Editing a minibinder against a Bacteroidota flavodoxin

The target was a flavodoxin from Bacteroidota, with this sequence: MNKLILTLIAIMTLGFVTCAQNNGKNHMQNKKKALVVYFSATGTTAQKAKMIAEVTKGDLCEIAPSKPYSSTDLDWNNRQSRSSVEMNDSKARPELQKTDIDMSAYNCIFIGYPIWWNQAPRIINTFIESYNLKGKKLIPFATSGGSGINNSVRELKNTYTDLEWDNGRLLNSANSSAIQDWVNEVMAE

The starting design was a 63-residue minibinder: MLTYEELKELLEEGKYDEFYEEYQKVMEDKQRRAANGEGEDNDSLGMDLASLFWLYEDLKAKQ

A model of the two together, with the target as the first chain:
Amino acid sequence: MNKLILTLIAIMTLGFVTCAQNNGKNHMQNKKKALVVYFSATGTTAQKAKMIAEVTKGDLCEIAPSKPYSSTDLDWNNRQSRSSVEMNDSKARPELQKTDIDMSAYNCIFIGYPIWWNQAPRIINTFIESYNLKGKKLIPFATSGGSGINNSVRELKNTYTDLEWDNGRLLNSANSSAIQDWVNEVMAE
Amino acid sequence: MLTYEELKELLEEGKYDEFYEEYQKVMEDKQRRAANGEGEDNDSLGMDLASLFWLYEDLKAKQ
Repeated sequence: MNKLILTLIAIMTLGFVTCAQNNGKNHMQNKKKALVVYFSATGTTAQKAKMIAEVTKGDLCEIAPSKPYSSTDLDWNNRQSRSSVEMNDSKARPELQKTDIDMSAYNCIFIGYPIWWNQAPRIINTFIESYNLKGKKLIPFATSGGSGINNSVRELKNTYTDLEWDNGRLLNSANSSAIQDWVNEVMAE
Repeated sequence: MLTYEELKELLEEGKYDEFYEEYQKVMEDKQRRAANGEGEDNDSLGMDLASLFWLYEDLKAKQ
């Protein structure tokens, strides 16, 4: 009888693994799984990305250049600085520190960046081109010193016409409650 | 010091000489603060304000 019980347990374990995956899969299929990716030079965008990840219970991943930007690289007033050269070249693709991300785990990707020259930093283009984002809902968010998000999102939409873009949101003054309300709106469809 | 929106409003009103003078004050203050170790609190650094200068140049060139 112990052998028959062990056989039933093994069958139930295989069926339980399948049922647990099916039950977990069914429960997870009723929830959108979110990934929050971001580039941040001084931490302000990172702070907003963290708030989104907390609200969504999503995963958080930094978009980092393989060569970090130095203060000299970020001198926007020097036309020969790395950031100035990159932003004046729409085809620039700074090398990113690629992370093993299983994009199949997510149906919703929040993409965060500071507004640079009324656009997204070129490292965002490198990120988009480094992963398979087809079929994902892409939700931009941005921080700025006052400029809006609309032009940067328009440029991304025009560059990546086969991807699904939300209009996104500028989060300069958004607190946790505002972020929760916005996340509810964009994730409801 | 004028804000981004106040600077943008000067451009929309066609006040290009006033925009230039006020923009220079903001940028000189940012450079002075950077030289003194008083960095920016936002990730745009000065690049979102600098984009208004590109708009100013474009608008002025159309005159």

All structures and effects on binding described here were computed with a model, and none was measured.

1. The first design combined D48T and W54V in the binder's third helix. Asp48 had hydrogen-bonded to the backbone of target Gly145 and Gly146, while Trp54 lay against target Asn88 and Trp117. Predicted affinity was far lower, and the starting design remained the current lead. The model could not place the variant reliably. Losing either the carboxylate or the large ring might have been responsible.

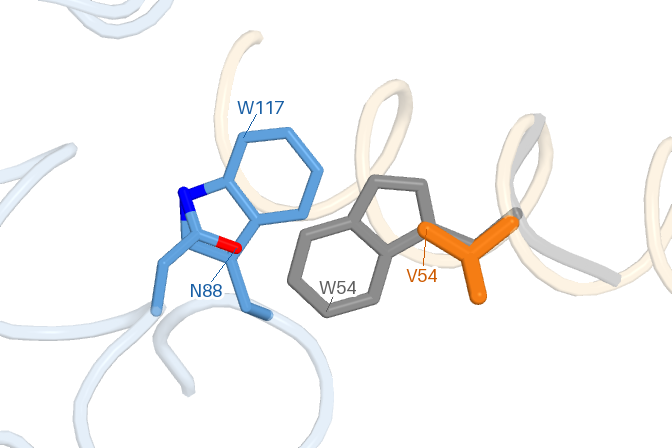
W54V near target Asn88 and Trp117, with the variant laid onto the earlier pose; in the close-ups the old side chain is gray, the new one orange and target residues blue. Only one of the repeated predictions is pictured each time, with dashes for its possible hydrogen bonds; some don't hold up in repeat predictions, and the text doesn't count them.

2. D48G, made alone, removed the binder side chain that bonded to the backbone of target Gly145 and Gly146. The result was a large predicted loss, with no dependable binding position. A carboxylate is a good partner for backbone NH groups, and glycine offers no substitute, so Asp48 probably served as an anchor.

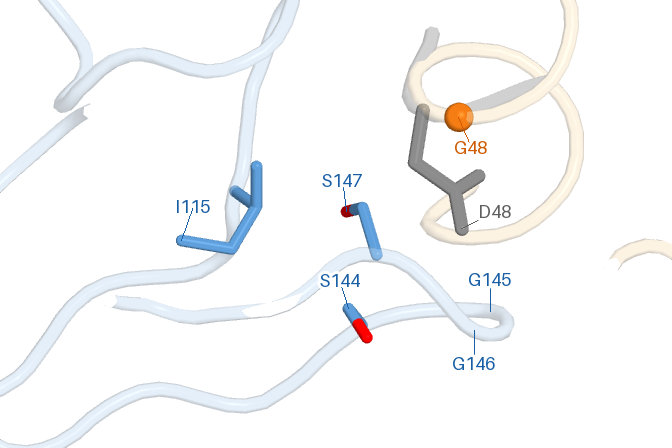
D48G beside target Gly145, Gly146 and Ser147, with the variant laid onto the earlier pose.

3. In the binder's first helix, Y4L replaced a tyrosine that rested on target Gly146 and Ser147. The modelled interaction became much weaker, and the placement of the binder was uncertain. Leucine is hydrophobic too, but it may have lacked the reach and flat face of an aromatic ring.

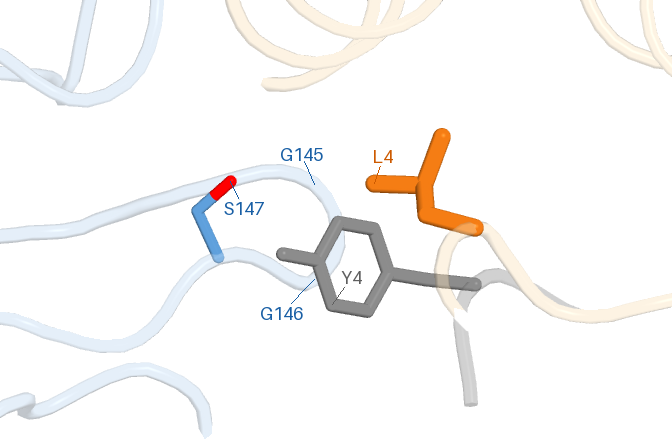
Y4L with target Gly145, Gly146 and Ser147.

4. M47D changed a methionine in the third helix that nestled among target Trp76, Trp116 and Trp117. The edit was predicted to diminish binding sharply, and no convincing complex emerged. A flexible, nonpolar side chain suits such aromatic surroundings, whereas a short, charged one would probably shed water there with little in return.

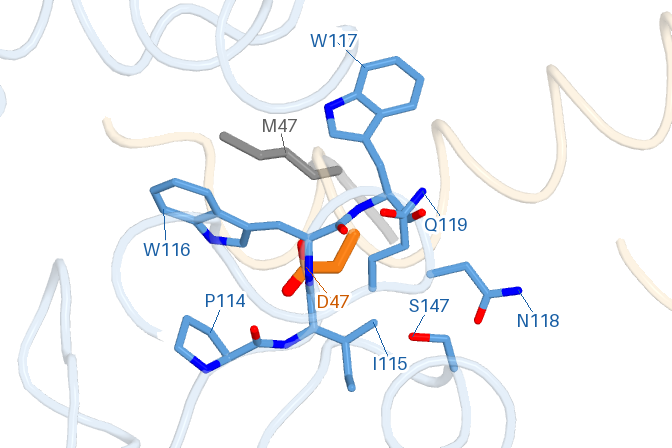
M47D near target Trp116 and Trp117, with the variant laid onto the earlier pose.

5. D43L and G46A were made together in the third helix. Asp43 had hydrogen-bonded to target Ser40, Thr42 and Thr45 and to the backbone from Ala41 to Thr45, while Gly46 only grazed target Trp76. This design was far superior by the score and became the current lead. Leu43 lay against target Thr42 and Leu74, and Ala46 against Trp76. The binder also shifted: its Tyr4 left target Ser147 and met Trp117, its Glu5 bonded to Asn118, and its Asp41 bonded to Thr143. Nonpolar contact may have been worth more than a polar network that was costly to bury, and alanine may have steadied the helix, but neither edit could be credited separately.

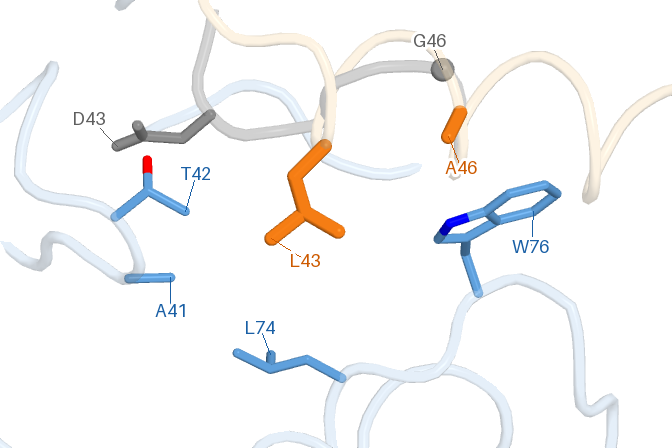
D43L and G46A with target Ala41, Thr42, Leu74 and Trp76, with the old binder laid onto the new pose.

6. The next design paired E5Q with A50H. Binder Glu5 had hydrogen-bonded to target Asn118, and Ala50 touched target Trp76. Predicted affinity was lower, so neither edit was kept. His50 stayed against Trp76 and added a hydrogen bond to target Asn77, but Gln5 made only faint contact with Asn118. The new bond may not have repaid the lost one, or histidine may have been awkward in a place that suited a small residue.

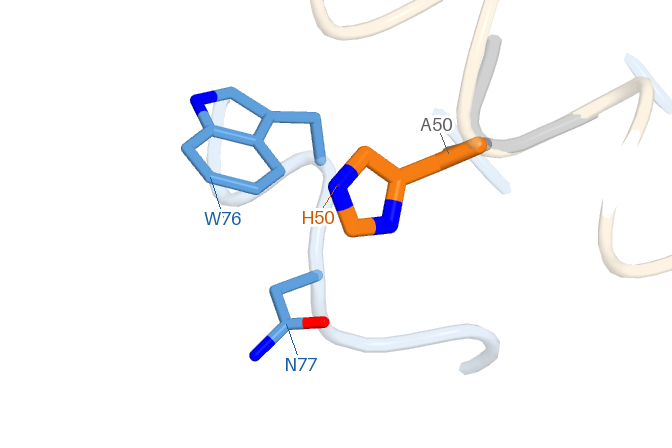
A50H with target Trp76 and Asn77.

7. E5R reversed the charge of the binder residue bonded to target Asn118, and L45G removed a side chain that sat against target Gly145. Together they produced a large predicted loss, and the model found no trustworthy arrangement. Arginine cannot accept a hydrogen bond as glutamate does, and glycine tends to loosen a helix, so either edit could have contributed.

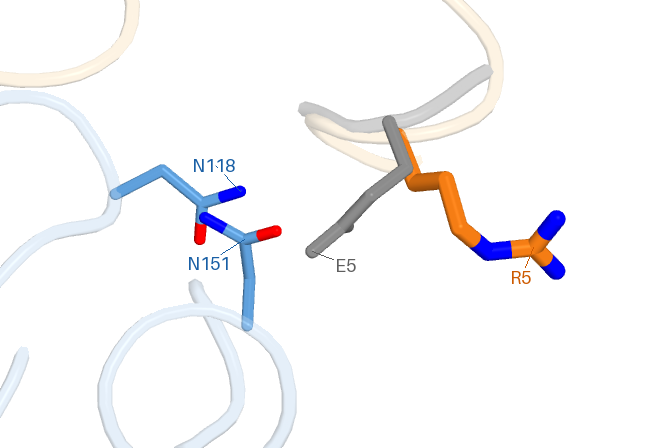
E5R near target Asn118 and Asn151, with the variant laid onto the earlier pose.

8. D48E lengthened the binder's acidic side chain by one carbon. In the current lead, Asp48 hydrogen-bonded to the backbone of target Trp117 and Asn118 and also to Ser147. The variant was far inferior by the score. Glu48 bonded to Ser147 and touched Gly146, but the bonds to Trp117 and Asn118 disappeared, as did the contact of binder Tyr4 with Trp117. Since the charge was unchanged, the site appeared to require the shorter reach of aspartate.

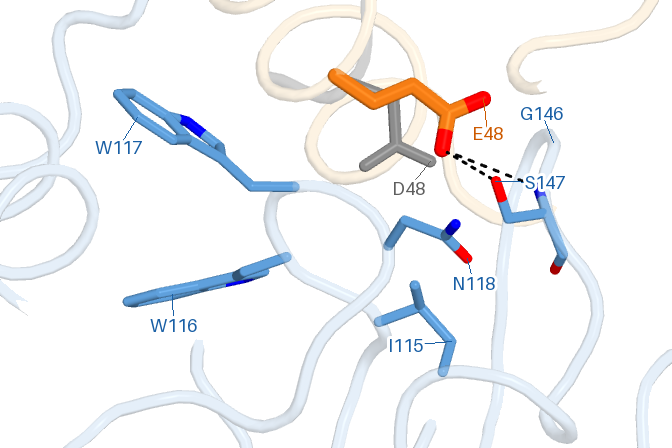
D48E with target Trp117, Asn118, Gly146 and Ser147.

9. L43D restored the binder's original aspartate in place of the leucine touching target Thr42 and Leu74, and S51D altered a serine lying against target Trp117. The modelled interaction was much weaker. Asp43 recovered most of its hydrogen bonds to the target's Ser40 to Thr45 segment, and Asp51 still touched Trp117, but binder Tyr4, Glu5 and Leu45 lost their respective contacts with Trp117, Asn118 and Gly145. This was consistent with a preference for leucine at position 43, although a new charge beside a tryptophan might also have been costly.

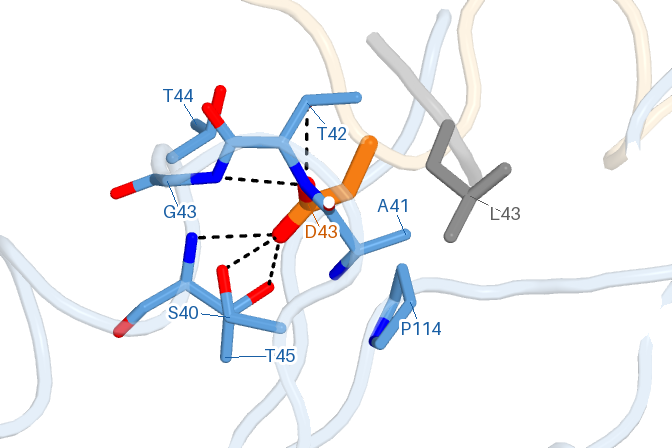
L43D with the target segment from Ser40 to Thr45 and Pro114, with the old binder laid onto the new pose.

10. Y4G took away the binder ring that now leaned on target Trp117 and Asn118. Predicted affinity fell steeply, and the binding position was no longer well defined. As with leucine earlier, the likely cause was the missing aromatic surface, perhaps compounded here by a less stable first helix.

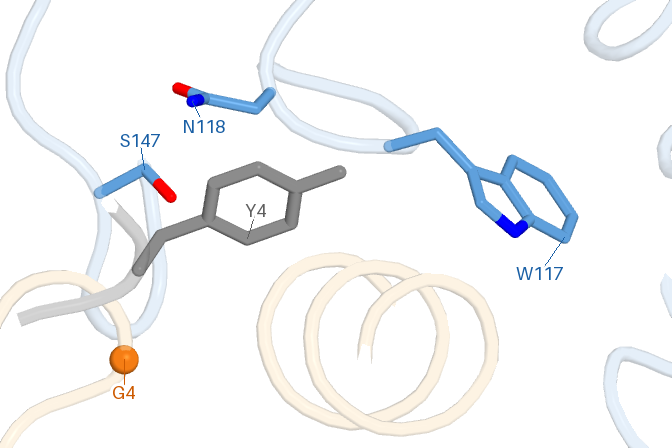
Y4G with target Trp117, Asn118 and Ser147.

11. E40W, in the loop before the binder's third helix, was combined with D48G. Glu40 had touched target Asn172, and Asp48 held its bonds to target Trp117, Asn118 and Ser147. The pair was predicted to diminish binding greatly, and the model could not settle on a complex. Because D48G alone had done similar damage in the starting design, the result revealed little about tryptophan at position 40.

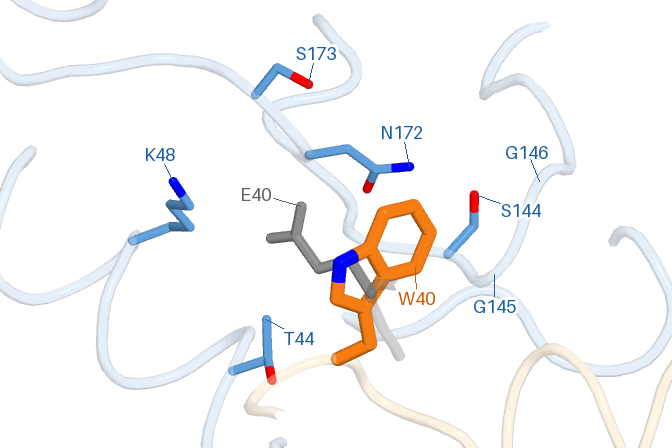
E40W with target Thr44, Lys48, Asn172 and Ser173.

12. S51K introduced a long, positively charged side chain where binder Ser51 met target Trp117. A large predicted loss followed, with no reliable placement. Lysine can lie favorably across a tryptophan ring, but there may have been too little room here, or no good partner for its charge.

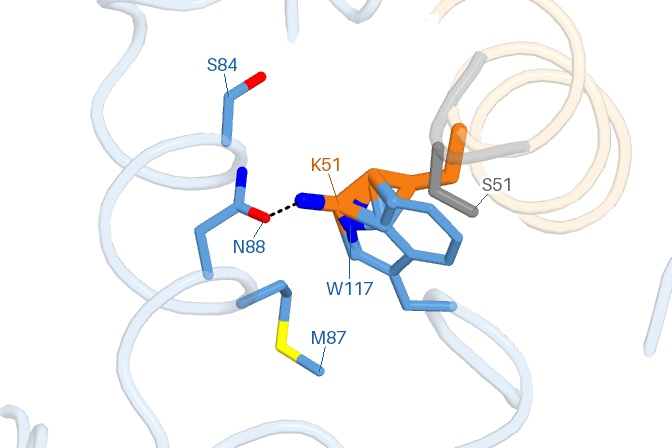
S51K with target Ser84, Met87, Asn88 and Trp117.

13. In the binder's second helix, K30F replaced a lysine that had no consistent contact with the target. The edit was predicted to boost binding, and this design became the current lead. Phe30 only brushed target Trp76, while binder Glu40 gained hydrogen bonds to target Ser173 and binder Ser44 gained one to the backbone of Gly145. So light a touch hardly explained the gain, and the ring may have acted indirectly by adjusting how the binder sat.

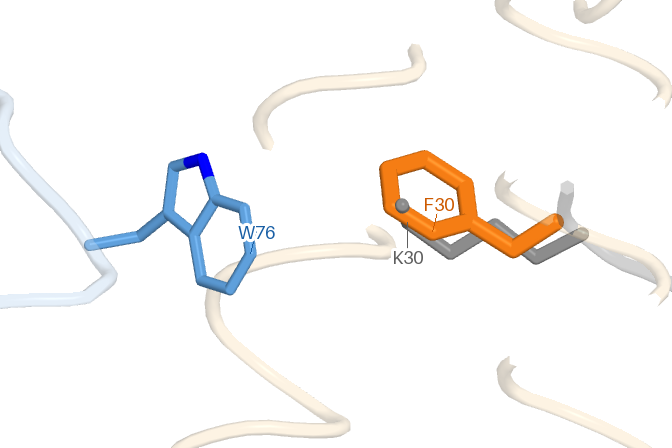
K30F with target Trp76.

14. L45E and D48W both changed the third helix, where Leu45 touched target Gly145 and Asp48 bonded to target Trp117, Asn118 and Ser147. Predicted affinity was much lower. Glu45 kept the contact with Gly145, but Trp48 made none of the aspartate's hydrogen bonds and merely skimmed Ser147. Their loss was the likeliest cause, though a cost from Glu45 could not be excluded.

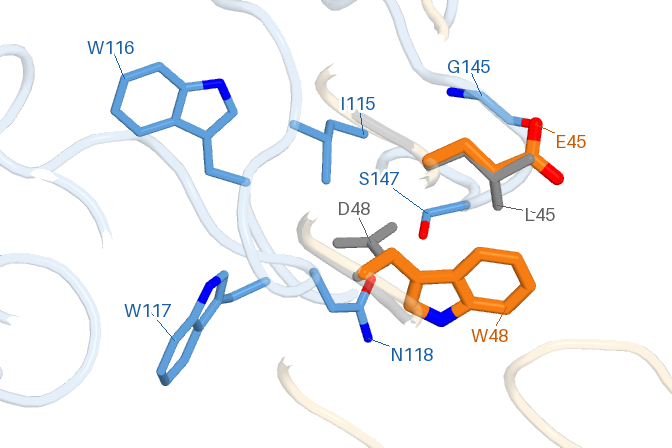
D48W and L45E with target Trp117, Asn118, Gly145 and Ser147.

15. S44L replaced a binder serine that hydrogen-bonded to the backbone of target Ile115 and Gly145 and touched Ser144. Predicted affinity was essentially unchanged, and the current lead was retained. Leu44 fitted against target Thr44, Pro114, Thr143 and Ser144, and the binder moved. Its Tyr4 gained contact with Gly146 and Ser147, while both Tyr4 and Glu5 lost Asn118. The new contacts seemed roughly to balance those given up.

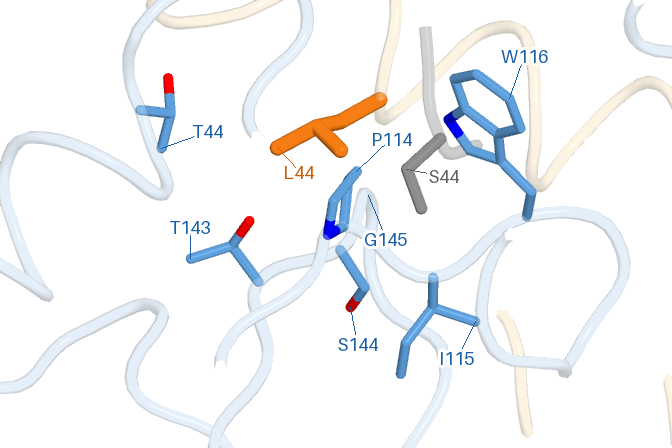
S44L with target Thr44, Pro114, Ile115, Thr143, Ser144 and Gly145.

16. Y4F removed only the hydroxyl from the binder tyrosine lying against target Trp117 and Asn118. The design was about level with the current lead by the score and was not carried forward. Phe4 kept the contact with Asn118, though not with Trp117. Set beside the leucine and glycine variants, this suggested that the ring mattered and the hydroxyl was dispensable.

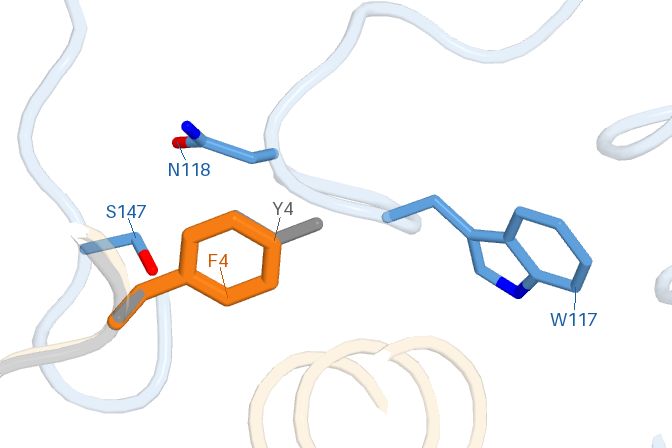
Y4F with target Trp117, Asn118 and Ser147.

17. M47Q and D48Q placed amides at adjacent binder positions. Met47 had rested against target Leu74 and Trp116, and Asp48 bonded to target Trp117, Asn118 and Ser147. The modelled interaction weakened greatly, leaving no credible docked position. Glutamine is more polar than methionine, and longer than aspartate without its charge. Both positions had been sensitive to single edits, so either could have accounted for the loss.

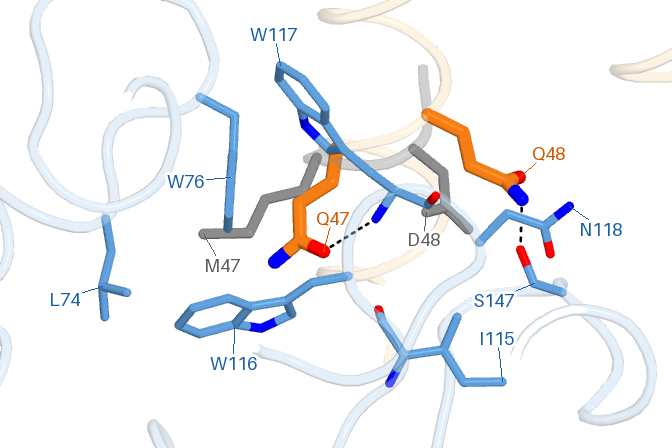
M47Q and D48Q with target Leu74, Trp116, Trp117, Asn118 and Ser147.

18. M27F in the second helix was paired with E40F in the loop. In the current lead, Met27 made no lasting target contact, while Glu40 touched target Asn172 and hydrogen-bonded to Ser173. The outcome was a predicted gain, and both edits were kept. Phe27 settled against target Trp76, and Phe40 gave up the Ser173 bonds to lie against target Thr44, Lys48, Thr143 and Asn172. The rings probably covered more surface at opposite sides of the site, though their separate shares were unknown.

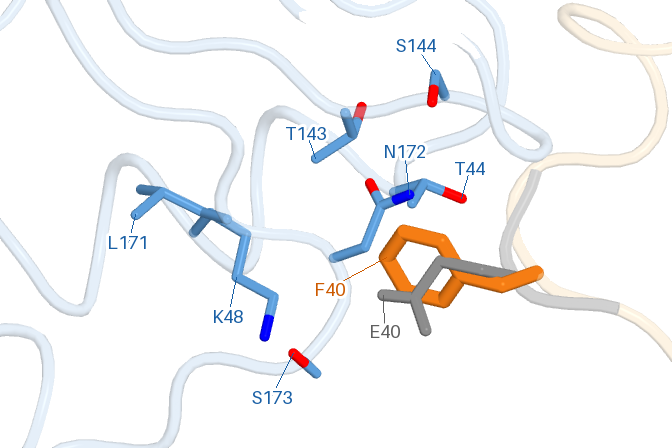
E40F with target Thr44, Lys48, Thr143, Asn172 and Ser173.

The best design overall carried M27F, K30F, E40F, D43L and G46A. It was far superior to the starting design by the score, and its interface was predicted with confidence. Its sequence was: MLTYEELKELLEEGKYDEFYEEYQKVFEDFQRRAANGEGFDNLSLAMDLASLFWLYEDLKAKQ

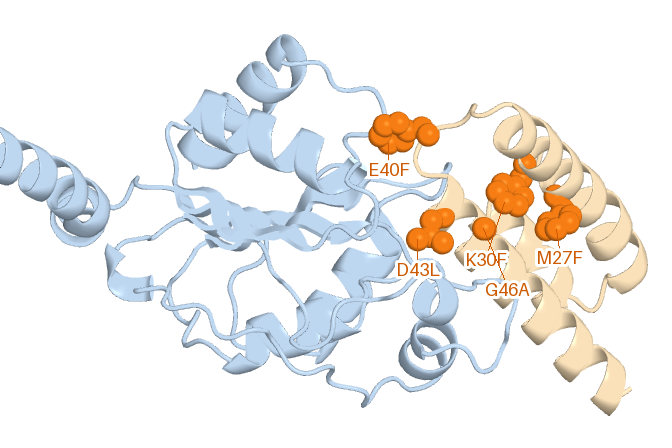
The whole final complex, with the target pale blue, the binder pale orange and the side chains that differ from the start as orange spheres.

The predictions favored a binder that laid nonpolar side chains over the target's exposed tryptophans and kept a precisely placed acid. That acid was binder Asp48, bonded to Ser147 and the backbone of Trp117 and Asn118 on the target. Position 4 needed an aromatic ring, either tyrosine or phenylalanine. Position 47 suited methionine, against target Leu74 and Trp116, and position 51 suited a small serine, against Trp117. Binder Glu5 bonded to target Asn118, and Trp54 lay against Asn78, Arg79, Ser84 and Trp117, but neither was tested alone. Binder Asp58, never edited, formed a salt bridge with target Arg79.

The predicted gains came with more hydrophobic residues: binder Leu43 beside target Thr42 and Leu74, Ala46, Phe27 and Phe30 around target Trp76, and Phe40 near target Thr44 and Lys48. Of these, only Phe30 was introduced on its own. Position 44 accepted serine or leucine. The predictions argued against removing or lengthening Asp48, giving up the ring at position 4, and placing charged residues at positions 47 or 51. They also gave no reason to pursue hydrogen bonds for their own sake, since designs with the richly bonded Asp43 were far inferior by the score to the one that introduced Leu43.